The target is an IrrE N-terminal-like domain-containing protein from Microbacteriaceae, and the binder is a nanobody (VHH).

Target sequence: MTKPGGYNPFEHAERLGIQIVYRRLTTSNGLWVPDLHAIFLQPRMRAVHERSVLAHELGHACLGHRHSTPKLERQADHFAARHLIDPQHLDYVRRTSSDPNVWANEVGVTLNLLEVFLKSA

Starting nanobody sequence: EVQLVESGGGLVQPGGSLTLSCAASGFTFIDFDMAWYRQAPGKKRELVAGVIGSGTPFYMDSVKGRFTISRDNAKNSVYLQMNSLRAEDTAVYYCAAIDLEGPVSVYWGQGTLVTVSS

The predicted pose of the binder on its target:
Amino acid sequence: MTKPGGYNPFEHAERLGIQIVYRRLTTSNGLWVPDLHAIFLQPRMRAVHERSVLAHELGHACLGHRHSTPKLERQADHFAARHLIDPQHLDYVRRTSSDPNVWANEVGVTLNLLEVFLKSA
Amino acid sequence: EVQLVESGGGLVQPGGSLTLSCAASGFTFIDFDMAWYRQAPGKKRELVAGVIGSGTPFYMDSVKGRFTISRDNAKNSVYLQMNSLRAEDTAVYYCAAIDLEGPVSVYWGQGTLVTVSS
Repeated sequence: MTKPGGYNPFEHAERLGIQIVYRRLTTSNGLWVPDLHAIFLQPRMRAVHERSVLAHELGHACLGHRHSTPKLERQADHFAARHLIDPQHLDYVRRTSSDPNVWANEVGVTLNLLEVFLKSA
Repeated sequence: EVQLVESGGGLVQPGGSLTLSCAASGFTFIDFDMAWYRQAPGKKRELVAGVIGSGTPFYMDSVKGRFTISRDNAKNSVYLQMNSLRAEDTAVYYCAAIDLEGPVSVYWGQGTLVTVSS
């Protein structure tokens, strides 16, 4: 069982046999391509952003998505937020700072995923 | 009418080498990623290697260091140099053209058989 905050999306991709391919993308920072069993990632992202994008694309893969719709994008975001964010760590950081950008950085996710987590928690 | 024609398959001994070729037509070649997939009997088709329009390659782990993919955009061709072949490399190898703009489209060739047997 993967604990919140202990989740490594690169290890998860490896377990699923999903190849990660770095290439410039024109419309997004990540893309799950089921016919290729691969996730394409924008190169040279900061580590926090890369983790968050990869976890989102793994959401598409694990949930069996073959398309992108607003609903499916929300589902992938929920997947990523649930796996990446340790609620206890977030609680600690929120007690020491009132800035949501600091919270997101300290727990290692984008602000968008933090907001997704907070709305669903 | 997208066409992908593979060639270069055959029978080789373990440790041997082969070069696969794929000639492409019917699309703007540089706009597509090109890839080789393979399918062994009773197994699902799997990615072996790919190369984006600018020439940057990617590989499955089990072939890194043994296989080299390249493309010649002037000749609309993609190549797979396979060295140090093993019995587990035996499969039908398929050329694929991948359009990542808009809805993802994947076009397949007919395949070329590679048999590695002593």

The site on the target comprises strand residues Gln19 to Tyr22, Leu31, Val33 and Phe40, loop residues Arg23, Arg24 and Thr26, and helix residues Asp35 and Leu36. Numbering is sequential along each chain and follows no antibody scheme. All structures and binding outcomes here are computed predictions, with no measurements behind them. Each variant is compared with the parent sequence, meaning the best design up to that point.

Ile52Tyr, in CDR2, has a negative predicted effect. The isoleucine rests against target Arg23, whereas the tyrosine variant cannot be placed reliably on the target. The ring may be too bulky here, and Ile52 stays.

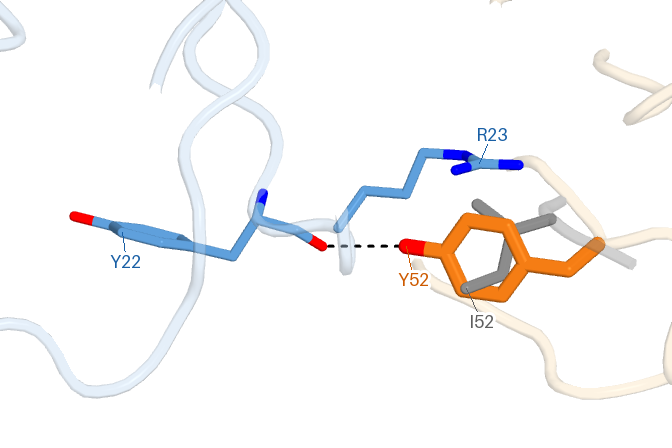
Ile52Tyr beside target Tyr22 and Arg23, with the old side chain gray, the new one orange and target residues blue. The close-ups each come from a single predicted structure, whose polar contacts are dashed; only those that persist from model to model count as bonds in the text.

With Phe58Glu + Ile98Trp, computed binding goes down. In the parent sequence, Phe58 of CDR2 covers target Val21 and Phe40, and Ile98 of CDR3 meets target Leu36. The variant has no dependable binding mode. Either a charge on a nonpolar patch or an oversized ring could be responsible, and neither mutation is kept.

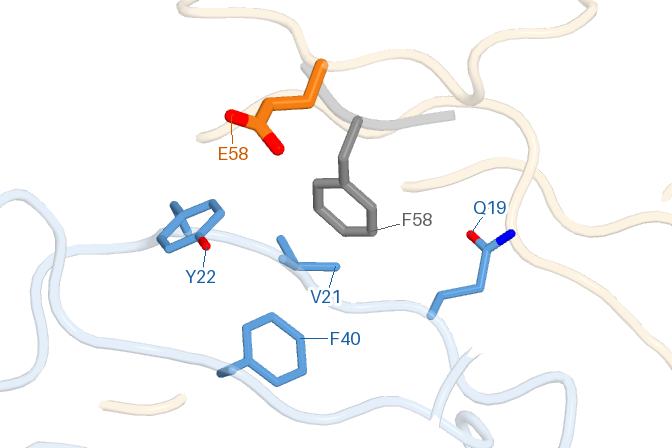
Phe58Glu with target Gln19, Val21, Tyr22 and Phe40.

Leu100Tyr, in CDR3, is predicted to be damaging. The leucine lies against target Arg23 and Phe40. The modelled complex with tyrosine is too uncertain for contacts to explain the loss, and the parent sequence is unchanged.

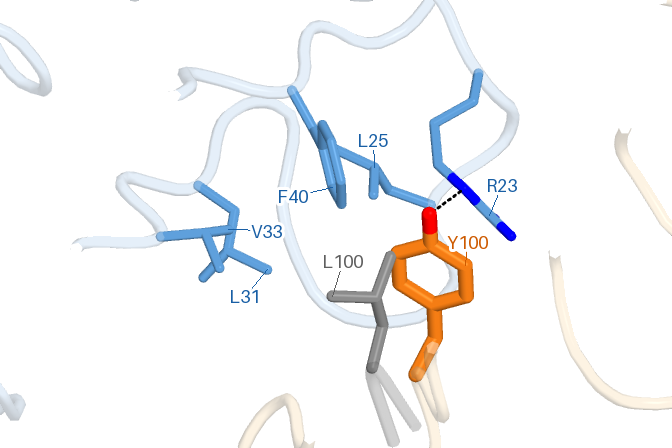
Leu100Tyr among target Arg23, Leu31, Val33 and Phe40.

Phe58Tyr gives a large predicted gain. The ring retains its contacts with target Val21 and Phe40 and now also reaches Arg23. Tyrosine plausibly suits this boundary between nonpolar and charged surface, although no hydrogen bond is seen for its hydroxyl. Tyr58 is carried forward.

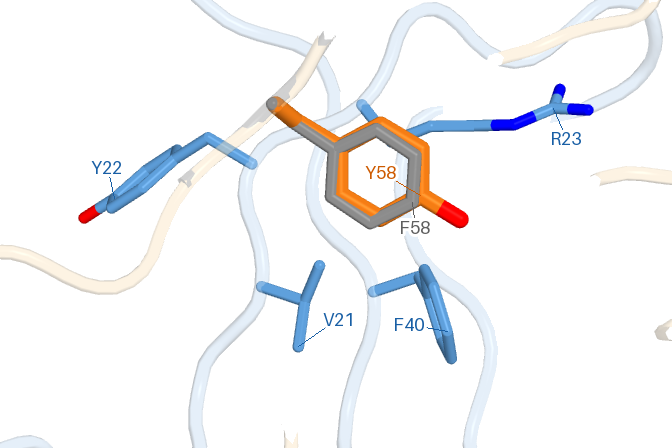
Phe58Tyr with target Val21, Arg23 and Phe40, the old binder laid onto the new pose.

Tyr58Arg makes the modelled interaction much weaker. Arginine still touches target Val21 and hydrogen-bonds to the Tyr22 backbone, but gives up Arg23 and Phe40, and binder Ile52 also loses Arg23. New CDR3 contacts with target Thr26 and Leu31 do not compensate, suggesting that the ring's packing matters more. Tyr58 remains.

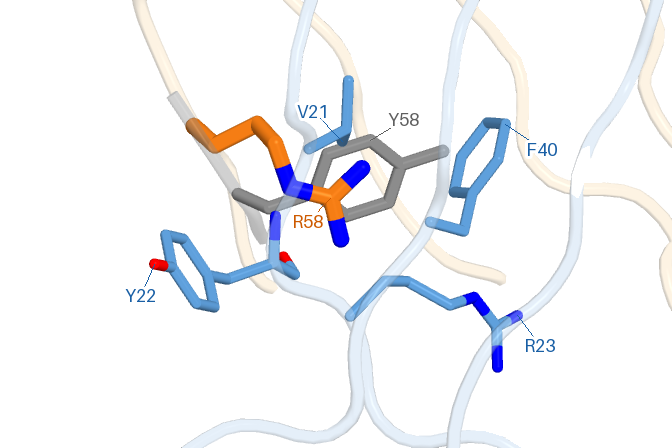
Tyr58Arg with target Val21, Tyr22, Arg23 and Phe40.

For Ile52Gln + Asp99Asn, the predicted effect is positive. Glutamine lies against target Arg23 as isoleucine does, and binder position 99 makes no persistent contact in either form. Elsewhere, binder Leu100 gains target Leu31, while binder Val104 loses target Val33. This variant cannot separate the two mutations, and both enter the parent sequence.

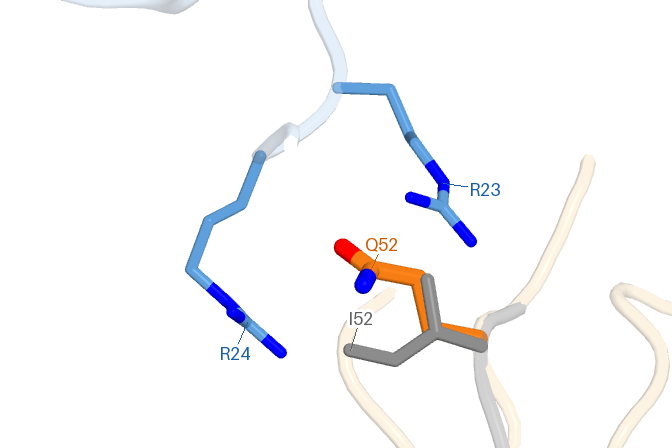
Ile52Gln beside target Arg23 and Arg24.

Leu100Pro + Glu101Asp produces a large predicted loss. Leu100 sits among target Arg23, Leu31 and Phe40, whereas proline only grazes the first two. Glu101 hydrogen-bonds to target Thr26, which the shorter aspartate hardly reaches, and binder Tyr58 also loses target Phe40. Reduced reach and an altered loop shape may both contribute, and the pair is dropped.

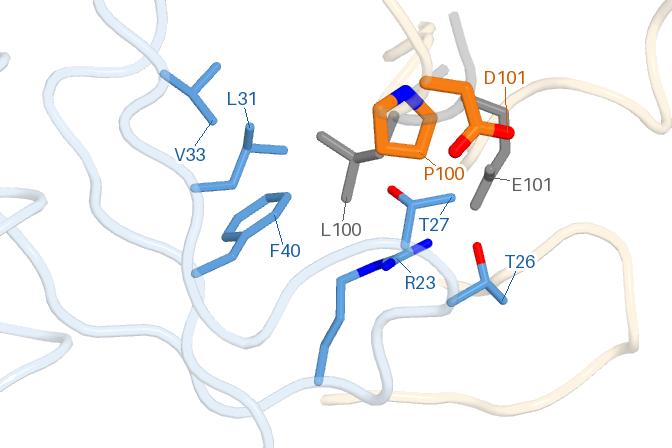
Leu100Pro + Glu101Asp with target Arg23, Thr26, Leu31 and Phe40.

Computed binding goes down sharply with Leu100Lys. Lysine loses the leucine's contacts with target Leu31 and Phe40 and brings a positive charge close to Arg23, which probably repels it. The binder's Tyr58 contact with Phe40 and Glu101 bond to Thr26 also disappear, and extra packing by its Val104 and Val106 does not make up the difference. Leu100 is retained.

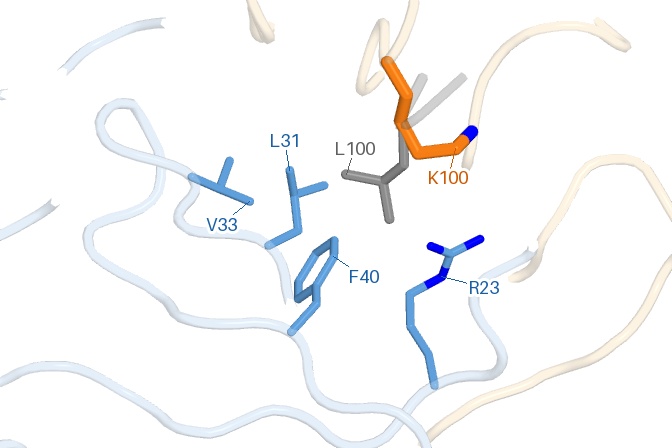
Leu100Lys among target Arg23, Leu31, Val33 and Phe40.

Tyr58Asn is predicted to be strongly damaging. Where tyrosine spans target Val21, Arg23 and Phe40, asparagine merely brushes Val21. Although binder Glu101 adds packing against target Thr26, a small amide appears unable to replace the ring, and the mutation is discarded.

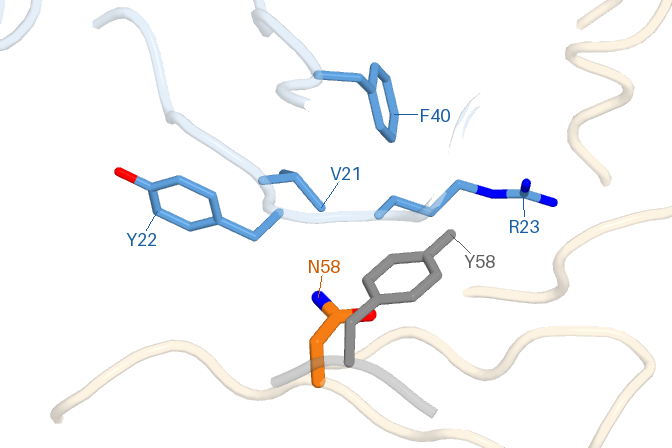
Tyr58Asn with target Val21, Tyr22, Arg23 and Phe40.

With Val106His, in CDR3, the modelled interaction gets stronger. Valine touches only target Leu36, while histidine lies against both Leu36 and Asp35 and hydrogen-bonds to the latter. This combination of packing and polar pairing probably accounts for the gain, even though binder Tyr58 loses target Phe40. His106 joins the parent sequence.

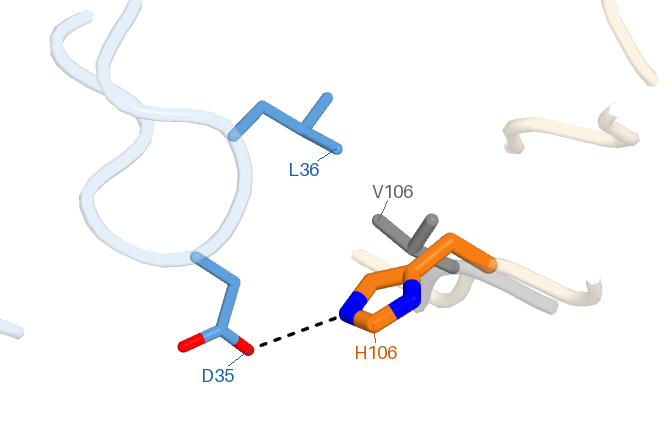
Val106His beside target Asp35 and Leu36.

Tyr58Asp + His106Thr has a strongly negative predicted effect. Aspartate loses target Arg23 and keeps only marginal contact with Val21. Threonine preserves the hydrogen bond to target Asp35 and the Leu36 contact, but not the packing against Asp35. Binder Tyr37 gains Leu36, while binder Leu47 loses Val21 and Gln52 loses a hydrogen bond that it makes to the target Arg24 backbone in the parent sequence. Earlier variants make the loss of Tyr58 a plausible contributor, but the two effects are not separated. Neither mutation is kept.

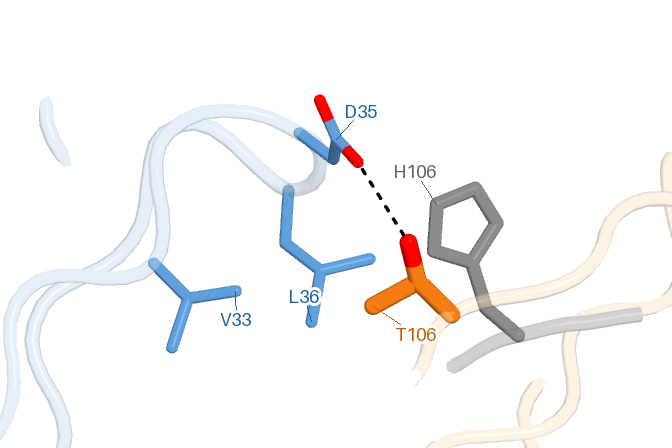
His106Thr with target Val33, Asp35 and Leu36.

His106Trp brings a predicted loss. Tryptophan rests on target Asp35 but lacks the histidine's hydrogen bond and its Leu36 contact, so a larger ring seems a poorer fit for this helix. Binder Gln52 also loses its bond to target Arg24, while Glu101 gains packing against target Thr26. His106 stays.

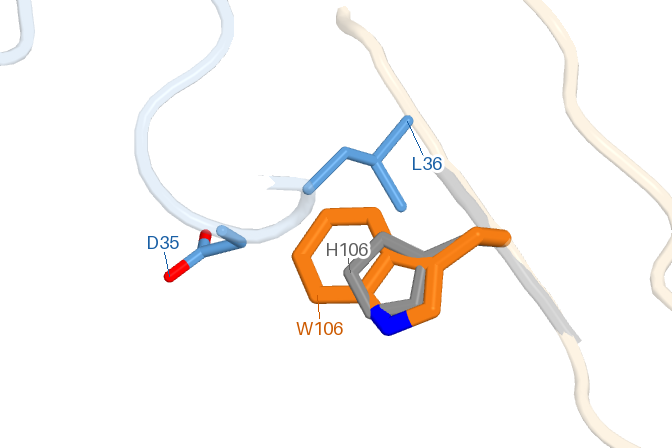
His106Trp beside target Asp35 and Leu36.

Gln52Ile, a return to the starting residue, lowers computed binding greatly. Glutamine contacts target Arg23 and bonds to the Arg24 backbone, whereas the isoleucine variant has no reliable placement. Because Asn99 is still present, this comparison shows that Gln52 itself matters in this background, possibly through a hydrogen bond that the isoleucine side chain cannot form. Gln52 is kept.

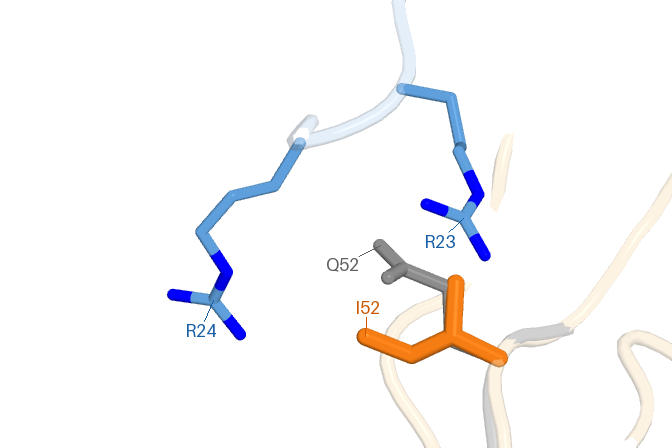
Gln52Ile with target Arg23 and Arg24, the variant laid onto the earlier design's pose.

The modelled interaction gets weaker with Gln52Glu. Glutamate still lies along target Arg23, but forms no salt bridge with it and loses the bond to the Arg24 backbone. A likely reason is that the amide can donate a hydrogen bond and the carboxylate cannot. The parent sequence stands.

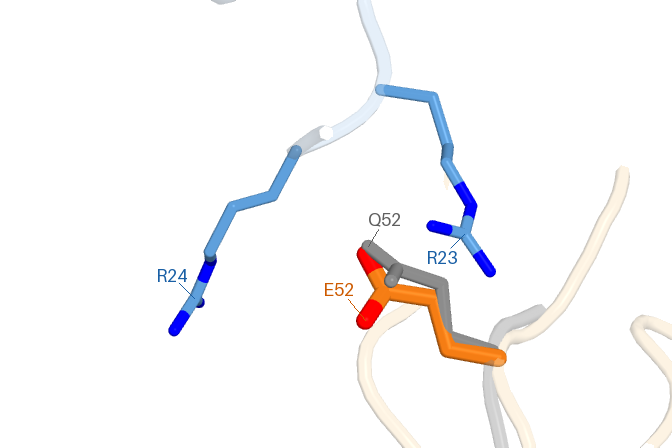
Gln52Glu beside target Arg23 and Arg24.

Tyr58His + Leu100Ile results in a large predicted loss. In the parent sequence, Tyr58 contacts target Val21 and Arg23, and Leu100 contacts target Arg23, Leu31 and Phe40. Although both mutations look conservative, the variant yields no trustworthy complex, so the loss cannot be traced to either. Both are set aside.

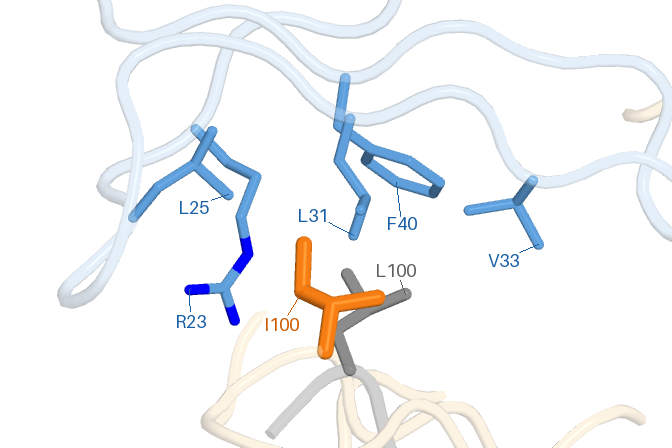
Leu100Ile among target Arg23, Leu25, Leu31 and Phe40.

Leu100Tyr, now in the current parent sequence, is predicted to be highly damaging. Tyrosine keeps the leucine's contacts with target Arg23, Leu31 and Phe40 and adds Val33. However, neighbouring binder Glu101 loses both its salt bridge to Arg23 and its hydrogen bond to Thr26. The larger ring apparently gains packing at the expense of these polar contacts, and Leu100 remains.

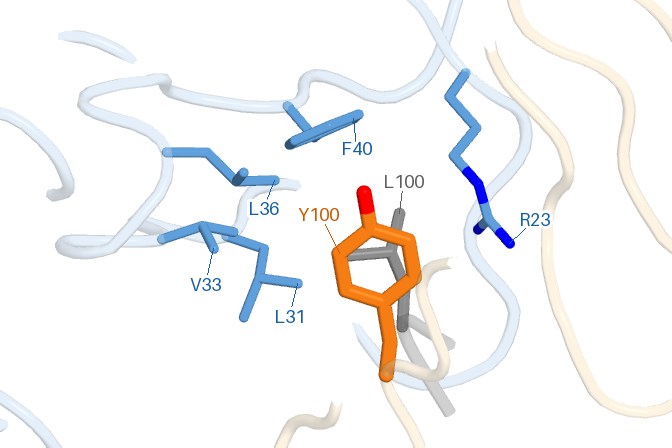
Leu100Tyr with target Arg23, Leu31, Val33, Leu36 and Phe40.

The best design overall carries Ile52Gln + Phe58Tyr + Asp99Asn + Val106His. It shows a large predicted gain over the start, and its interface is modelled with confidence.

Final nanobody sequence: EVQLVESGGGLVQPGGSLTLSCAASGFTFIDFDMAWYRQAPGKKRELVAGVQGSGTPYYMDSVKGRFTISRDNAKNSVYLQMNSLRAEDTAVYYCAAINLEGPVSHYWGQGTLVTVSS

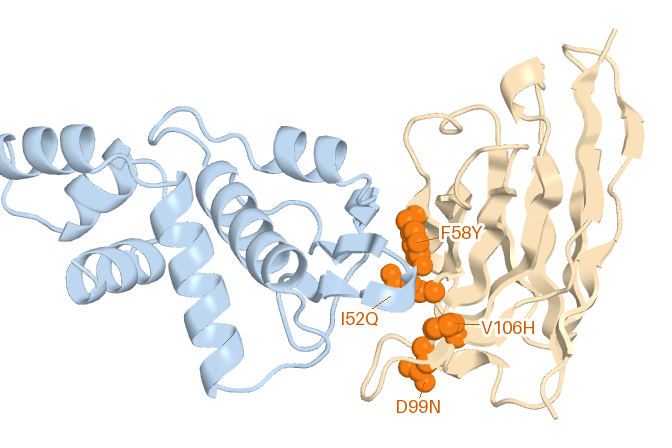
The whole final complex, with the target pale blue, the binder pale orange and the side chains that differ from the start as orange spheres.

The predictions favor a binder that surrounds target Arg23, with salt bridges from Asp33 and Glu101 and packing from Gln52, Tyr58 and Leu100. Position 52 does best with a neutral amide that can bond to the target Arg24 backbone, and position 58 with a tyrosine ring spanning target Val21 and Arg23. At position 100, leucine reaches target Leu31 and Phe40 while leaving binder Glu101 bonded to Arg23 and Thr26. At position 106, histidine both bonds to target Asp35 and packs along the helix. Nonpolar binder residues complete the interface: Leu47 and Met60 on target Val21, Val104 on target Val33, and Ile98 and Trp108 on target Leu36.

The predictions disfavor charged or small polar residues at binder position 58, lysine or tyrosine at 100, isoleucine, tyrosine or glutamate at 52, and tryptophan at 106. In these models, extra packing does not pay when it costs the polar contacts with the target loop from Arg23 to Thr26.